# Exploring a nanobody's interface with an EFG/EF2 domain protein

The target is a translation elongation factor EFG/EF2 domain-containing protein from Actinomycetes.

Target sequence: MTPLPVPVRDVRVRVRMNACCGPFALVVADFEPPGADGALEVVSAVSERRLPAEFLPALREGLLEGLGEVTAAVLITDGAFHEVDSSELGYRIAGREGGRAALVGAGLLPPREADALRWATWPGRPRPGRKRNRP

Starting nanobody, numbered sequentially along the chain: QVQLQESGGGLVQAGGSLRLSCAGSGRTSSINVMAWFRQAPGKEREFVSSIYLSDGRTVYRDSVKGRFTIARDNAANAVYLQMNSLKPEDTAVYYCAAFSFGASTVYWGQGTQVTVSS

Folding the sequences together gives this model.
């Protein structure tokens, strides 16, 4: 278990697979080095309607997948829930992308790994490579 | 075991300014994050801003960035929110919140009303 070495804050993950019927989840979270017990801690300050507590287990599973052996304290500050489109799968995907974003932001993954993140953004995200085949 | 008390709310014209304060008492030495949330009538509580007490860094919701400033009051065990360029859509009850890592809970204040008239 490796503690997250530096904070990665204001990580915004908006999962939307398609316009009609795909999984939807929106989560905004701050990732911090873990507390004294060194474990993954996930706490939500978001109202039930914006992030129903029933989806927190799926979000946590995704965070474990995304963070791997890295531990962190995760404070969820915003969310969005769609009665038809939101699902456990959507929040698990959001957790996985958010966890990977935190690893990139903390320097535990190379900056180019941010290019594989489809839905996550944060203030320090490396800019997408735009080097054209220009002379 | 943390109690939070907001103050500084009131009525102000659009374009005006207000400063909210949040004073903590009790076991405040364990607090890692102080934050402001707000709840407008008929809407869900939403995040406004936070400050991390370890490094002083801040987070803002996009709609208030550049207009609101959260800061720690070094002379008092308090945090405040300076709100500039207020708009009618900023009308809400503003809640102070505190988070202590390891406790897995959020402490809430009672709220202070901010009303922005057009």
């Amino acid at each position: 278990m490796t503690p997250l070495p530096v904070p990665v804050r204001d990580v915004r993950v908006r999962v939307r697979m398609n316009a009609c019927c795909g999984p939807f989840a929106l989560v905004v979270a701050d990732f911090e080095p873990p507390g004294a017990d060194g474990a993954l801690e996930v706490v939500s300050a978001v109202s039930e309607r914006r992030l129903p507590a029933e989806f927190l287990p799926a979000l946590r599973e995704g965070l474990l997948e995304g963070l791997g052996e890295v531990t962190a304290a995760v404070l969820i500050t915003d969310g969005a829930f769609h009665e038809v489109d939101s699902s456990e799968l959507g929040y698990r995907i959001a957790g996985r992308e958010g966890g990977r974003a935190a690893l990139v932001g903390a320097g535990l993954l190379p900056p180019r790994e941010a290019d594989a993140l489809r839905w996550a953004t944060w203030p320090g995200r490396p800019r997408p490579g735009r080097k054209r085949n220009r002379p | 075991q943390v109690q939070l008390q907001e103050s500084g709310g009131g009525l102000v014209q659009a374009g005006g300014s207000l400063r909210l304060s949040c004073a903590g008492s009790g076991r405040t030495s364990s607090i890692n994050v102080m934050a402001w949330f707000r709840q407008a009538p008929g809407k869900e509580r939403e995040f406004v801003s936070s400050i991390y007490l370890s490094d002083g860094r801040t987070v803002y919701r996009d709609s208030v960035k550049g207009r609101f400033t959260i800061a720690r009051d070094n002379a008092a065990n308090a945090v405040y929110l300076q709100m500039n360029s207020l708009k009618p859509e900023d009308t809400a009850v503003y809640y102070c919140a505190a988070f202590s890592f390891g406790a897995s809970t959020v402490y809430w204040g009672q709220g202070t009303q901010v009303t922005v008239s057009s």

All structures and outcomes here are computed predictions of interface quality, untested by experiment.

## 1. What does S100→D do in CDR3?

This mutation is predicted to be very harmful. The binder's S100 only grazes the target's E41, and with aspartate the nanobody has no reliably modelled position. Repulsion between the two acids is a plausible cause.

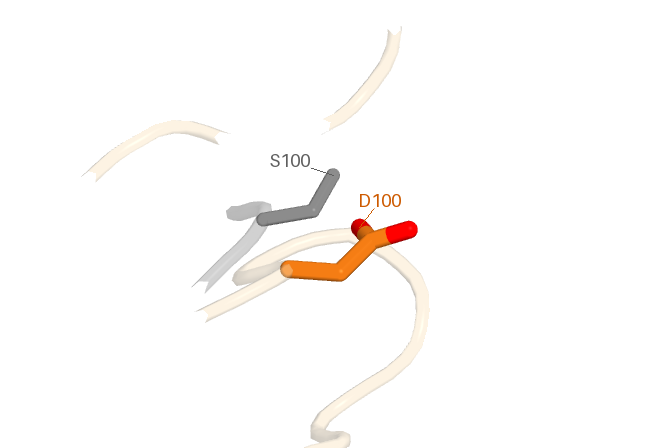
S100→D, with no target residue near enough to draw; close-ups show old side chains in gray, new ones in orange and target residues in blue. Here and below, any dashes link polar atoms that lie close in one sampled model; a bond that most other predictions lack is treated as absent in the text.

## 2. How does L53→S fare in CDR2?

The prediction is that it is very helpful, and this variant becomes the working design. Neither leucine nor serine keeps a steady hold on the target, so contacts don't explain the gain. A small polar residue may suit the loop's shape or exposure better.

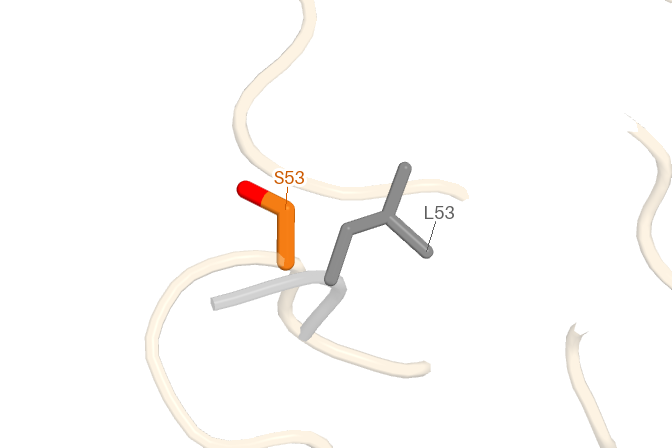
L53→S, with no target residue within drawing range.

## 3. What about S100→N?

Asparagine is predicted to be harmful. The faint touch on the target's E41 disappears, as does packing between that glutamate and the binder's S104. Since a neutral replacement also hurts, size or loop shape may matter here alongside charge.

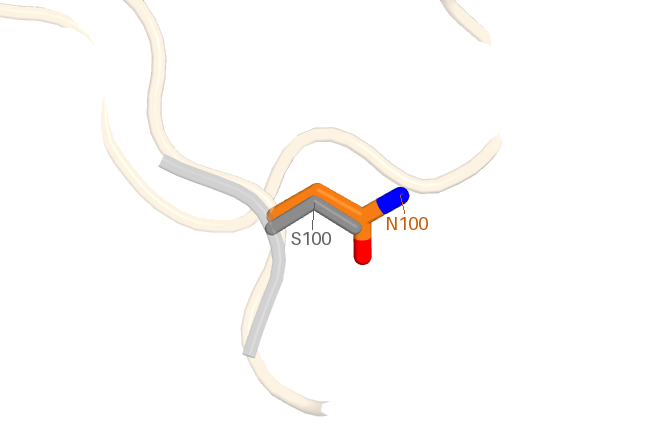
S100→N, without any target residue close enough to show.

## 4. What happens with Y52→L/F101→Q?

The pair is predicted to be very harmful. In CDR2, Y52 rests against the target's R9, D30 and E32 and hydrogen-bonds to D30. In CDR3, F101 lies against the target's E32, E41, A73 and L75. With both rings gone, no dependable binding geometry emerges, though either mutation could be responsible.

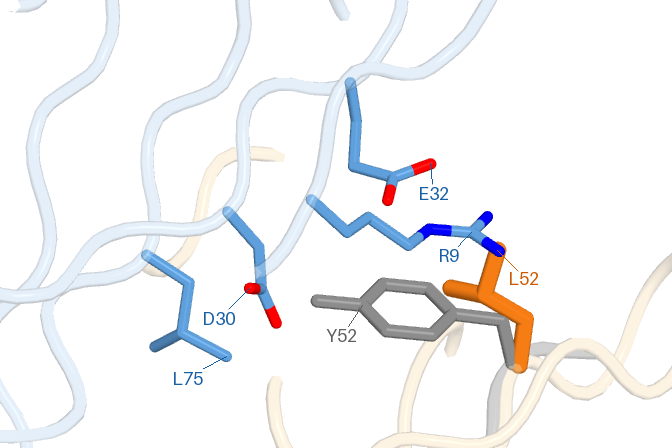
Y52→L overlaid on the earlier design's pose, with target residues R9, D30, E32 and L75.

## 5. What does Y52→D do alone?

It is predicted to be very harmful, leaving the nanobody's placement uncertain. Aspartate lacks tyrosine's broad ring and would bring negative charge toward the target's D30 and E32. This strand surface seems to favor a neutral aromatic that can donate a hydrogen bond.

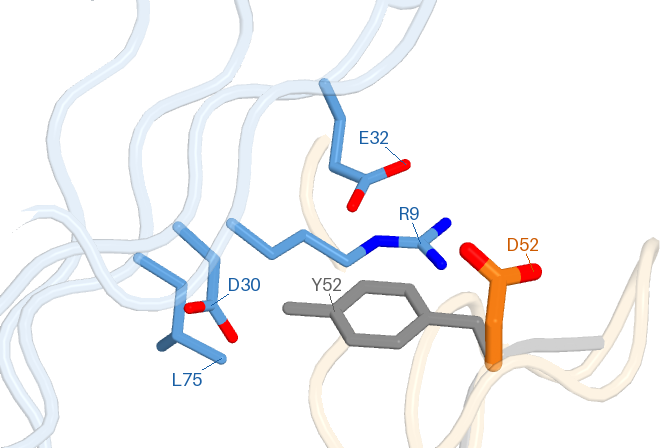
Y52→D laid onto the earlier design's pose, beside the target's R9, D30, E32 and L75.

## 6. How does CDR3 respond to S104→E?

This variant is predicted to be very harmful. Serine hydrogen-bonds to the target's E41 through both backbone and side chain. Glutamate keeps the backbone bond and packing, but replaces the side-chain bond with a probably repulsive meeting of negative charges.

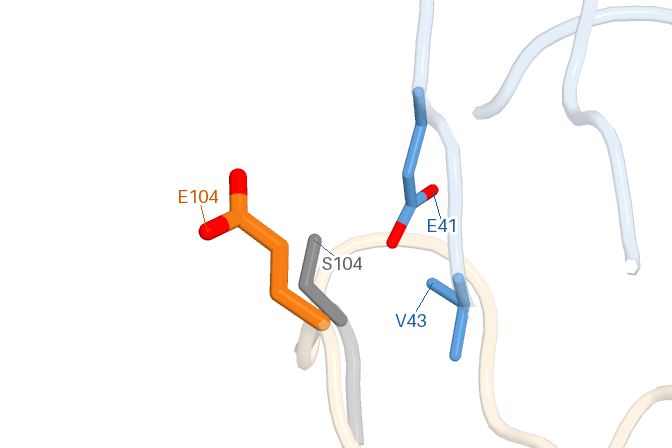
S104→E with the target's E41 and V43.

## 7. What comes of D55→R/A103→N?

Together they are predicted to be very harmful, and the complex cannot be modelled with confidence. CDR2's D55 forms a salt bridge with the target's R9, while CDR3's A103 just brushes the target's E41. Setting arginine against arginine is the likelier problem, but this variant cannot separate the two mutations.

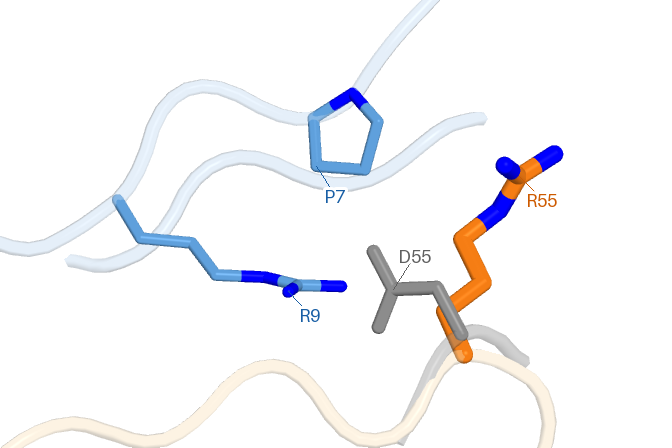
D55→R superimposed on the earlier design's pose, near the target's P7 and R9.

## 8. Where does F99→W/G102→Y lead?

This CDR3 combination is predicted to be very harmful. F99 sits against the target's A45 and L75, and G102's backbone hydrogen-bonds to the target's E41. The variant finds no convincing docking position, perhaps because one or both larger side chains crowd the loop.

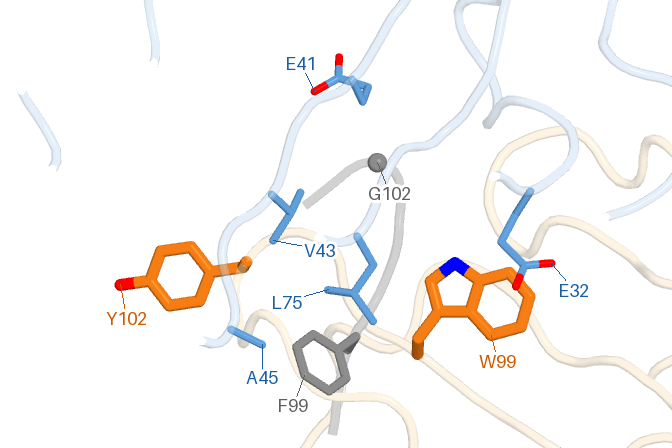
F99→W/G102→Y with target residues E32, E41, V43, A45 and L75.

## 9. What is the effect of S104→Y?

Tyrosine is predicted to be very harmful. It keeps the backbone bond and packing with the target's E41 and gains a hydrogen bond to the target's D37, while the binder's F99 picks up the target's V43. Serine's side-chain bond to E41 is lost, as with glutamate, and the new contacts apparently don't compensate.

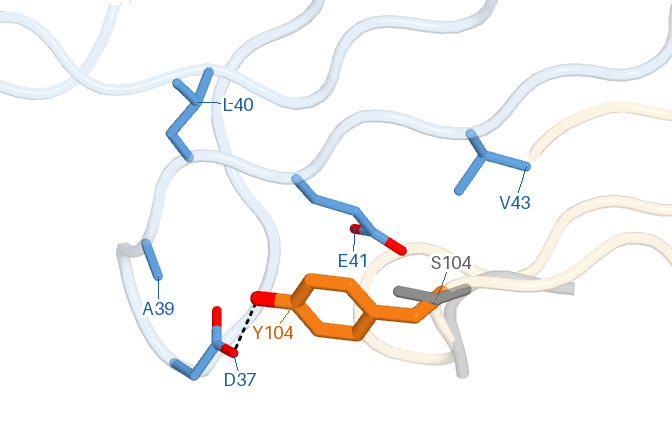
S104→Y among the target's D37, A39, L40, E41 and V43.

## 10. How does F99→I/A103→L play out?

The pair is predicted to be helpful, and both mutations join S53 in the working design. I99 keeps the target's L75 but releases A45, and L103 has no lasting target contact.

Elsewhere, the binder's F101 gains the target's V43 and V74, while G102 and S104 lose their backbone bonds to the target's E41. The binder's D62 also comes near the target's like-charged D10. Better hydrophobic seating of F101 may outweigh these costs, though neither mutation can be credited alone.

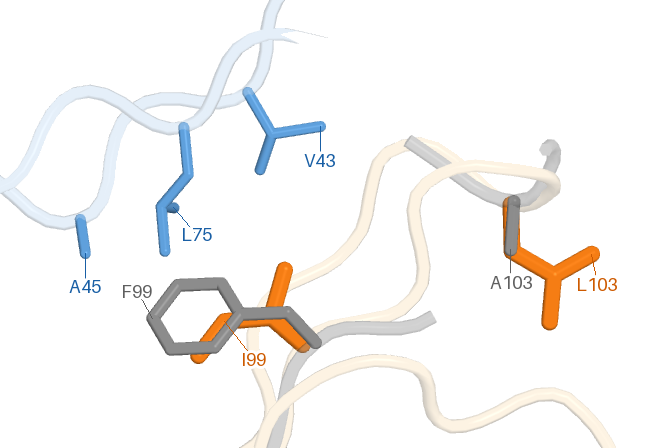
F99→I/A103→L with the target's V43, A45 and L75.

## 11. Does G102→S make a difference?

It is predicted to be harmless, ranking about level with the working design, which keeps glycine. Neither residue consistently touches the target, so this CDR3 position seems to have room for a small side chain.

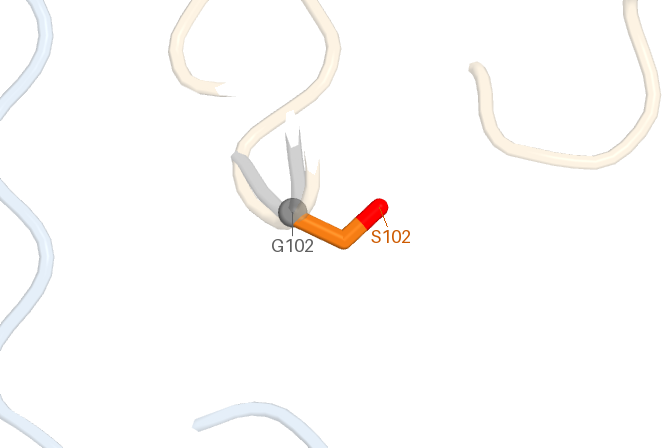
G102→S, with no target residue close enough to appear.

## 12. What does D55→T change?

Threonine is predicted to be very harmful. It cannot form aspartate's salt bridge with the target's R9, and the binding arrangement becomes uncertain. With no second mutation involved, this suggests that the negative charge itself matters.

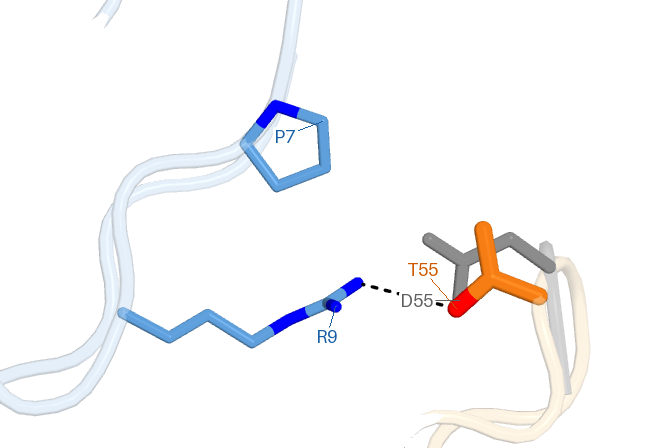
D55→T next to the target's P7 and R9.

## 13. How does V59→N turn out?

This CDR2 mutation is predicted to be very harmful. Valine nestles against the target's R9 and D10, whereas asparagine trades that packing for a hydrogen bond to the target's D30. The binder's D62 escapes D10, but its R57 now approaches the target's positive R9. Lost packing and new repulsion may both contribute.

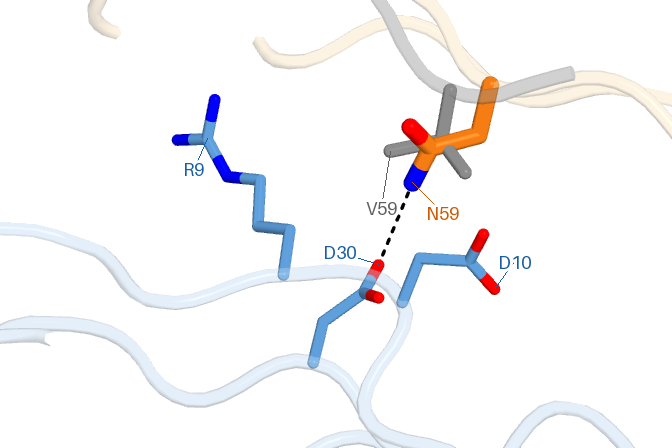
V59→N with target residues R9, D10 and D30.

## 14. What follows from I99→K/S104→D?

The two are predicted to be very harmful together. K99 leaves the target's L75 to pack against V43 and form a salt bridge with E41. D104 loses serine's light touch on the target's V43.

The binder also gains a salt bridge from D62 to the target's R12, and G102's backbone bond to E41 returns. However, its V33 loses the target's L75, and F101 loses V43 and V74. The polar gains seem a poor exchange for hydrophobic packing, whichever mutation drives it.

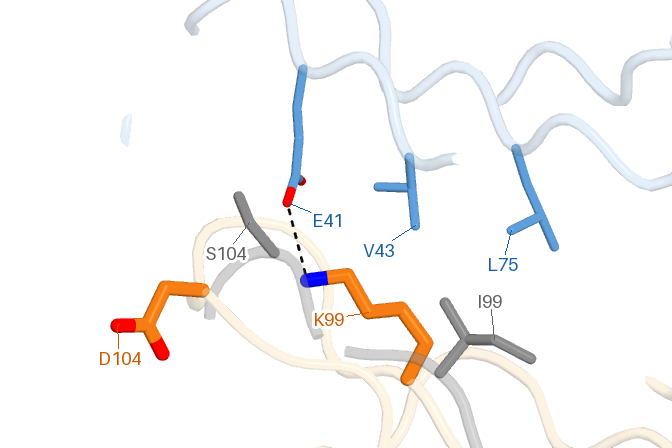
I99→K/S104→D beside the target's E41, V43 and L75.

## 15. What does L103→V/V106→F do to CDR3?

The variant is predicted to be very harmful. V103 skims the target's E41, and G102 regains its backbone bond there. V106 touches only the target's A45, while phenylalanine spreads across V43, S44, A45 and L75. Meanwhile the binder's F101 loses V43, V74 and L75, so the new ring may be competing for the same patch.

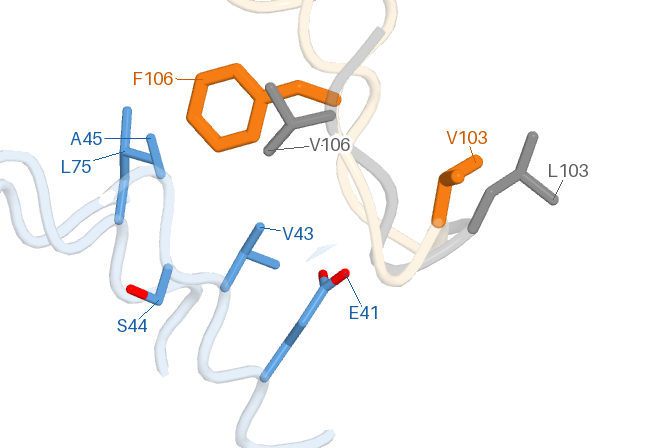
L103→V/V106→F with the target's E41, V43, S44, A45 and L75.

## 16. What results from Y52→D/F101→R?

This pairing is predicted to be very harmful, with no trustworthy placement on the target. It removes Y52's contacts with the target's R9, D30 and E32, and F101's with E32, V43, A73, V74 and L75. Arginine seems ill-suited to that mostly nonpolar patch, but Y52→D was already very harmful alone, so arginine's share is unknown.

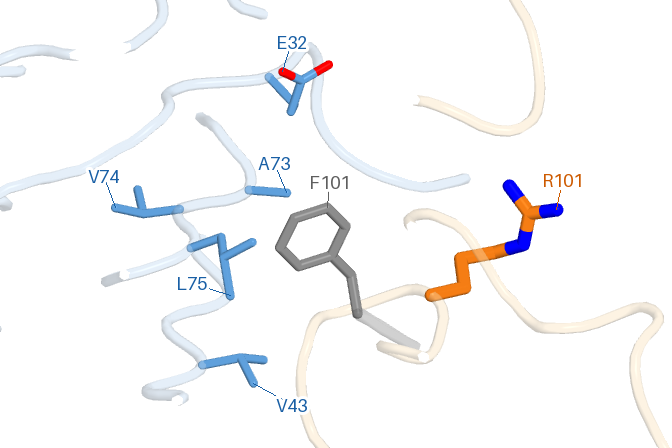
F101→R placed on the earlier design's pose, with the target's E32, V43, A73, V74 and L75.

## What does this target want from a binder?

The best design carries L53→S/F99→I/A103→L. It ranks far above the starting nanobody, and its interface is predicted with confidence.

Final sequence: QVQLQESGGGLVQAGGSLRLSCAGSGRTSSINVMAWFRQAPGKEREFVSSIYSSDGRTVYRDSVKGRFTIARDNAANAVYLQMNSLKPEDTAVYYCAAISFGLSTVYWGQGTQVTVSS

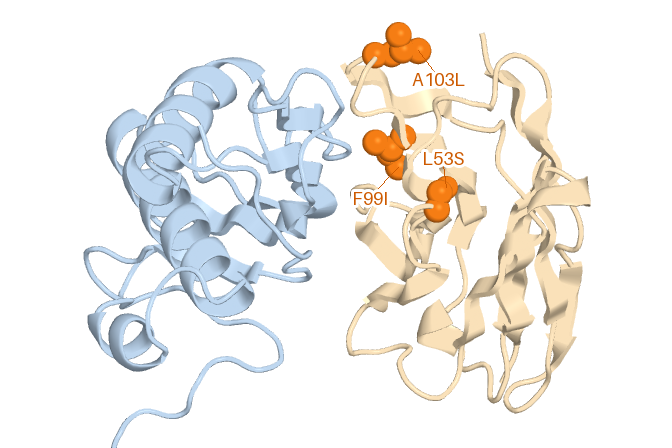
The final complex, with the target in pale blue, the binder in pale orange and side chains that differ from the start as orange spheres.

In CDR2, the predictions favor tyrosine at 52 against the target's R9, D30 and E32, an acid at 55 facing R9, and a compact nonpolar residue at 59 against R9 and D10. Serine is preferred to leucine at 53.

In CDR3, they favor F101 seated on the target's V43, A73, V74 and L75, with the binder's I99 and CDR1's V33 also covering L75. Isoleucine at 99 is supported only together with leucine at 103. Small residues appear to suit 100, 102 and 104, and valine 106.

The framework supplies further modelled contacts, untested by mutation. Its F37 and W108 pack against the target's A45, F47 meets T77, and E44 forms a salt bridge with R49.

The predictions argue against acids near the target's E41, D30 and E32, against losing the charge pair with R9, and against extra bulk or new polar bonds that come at the expense of F101's packing.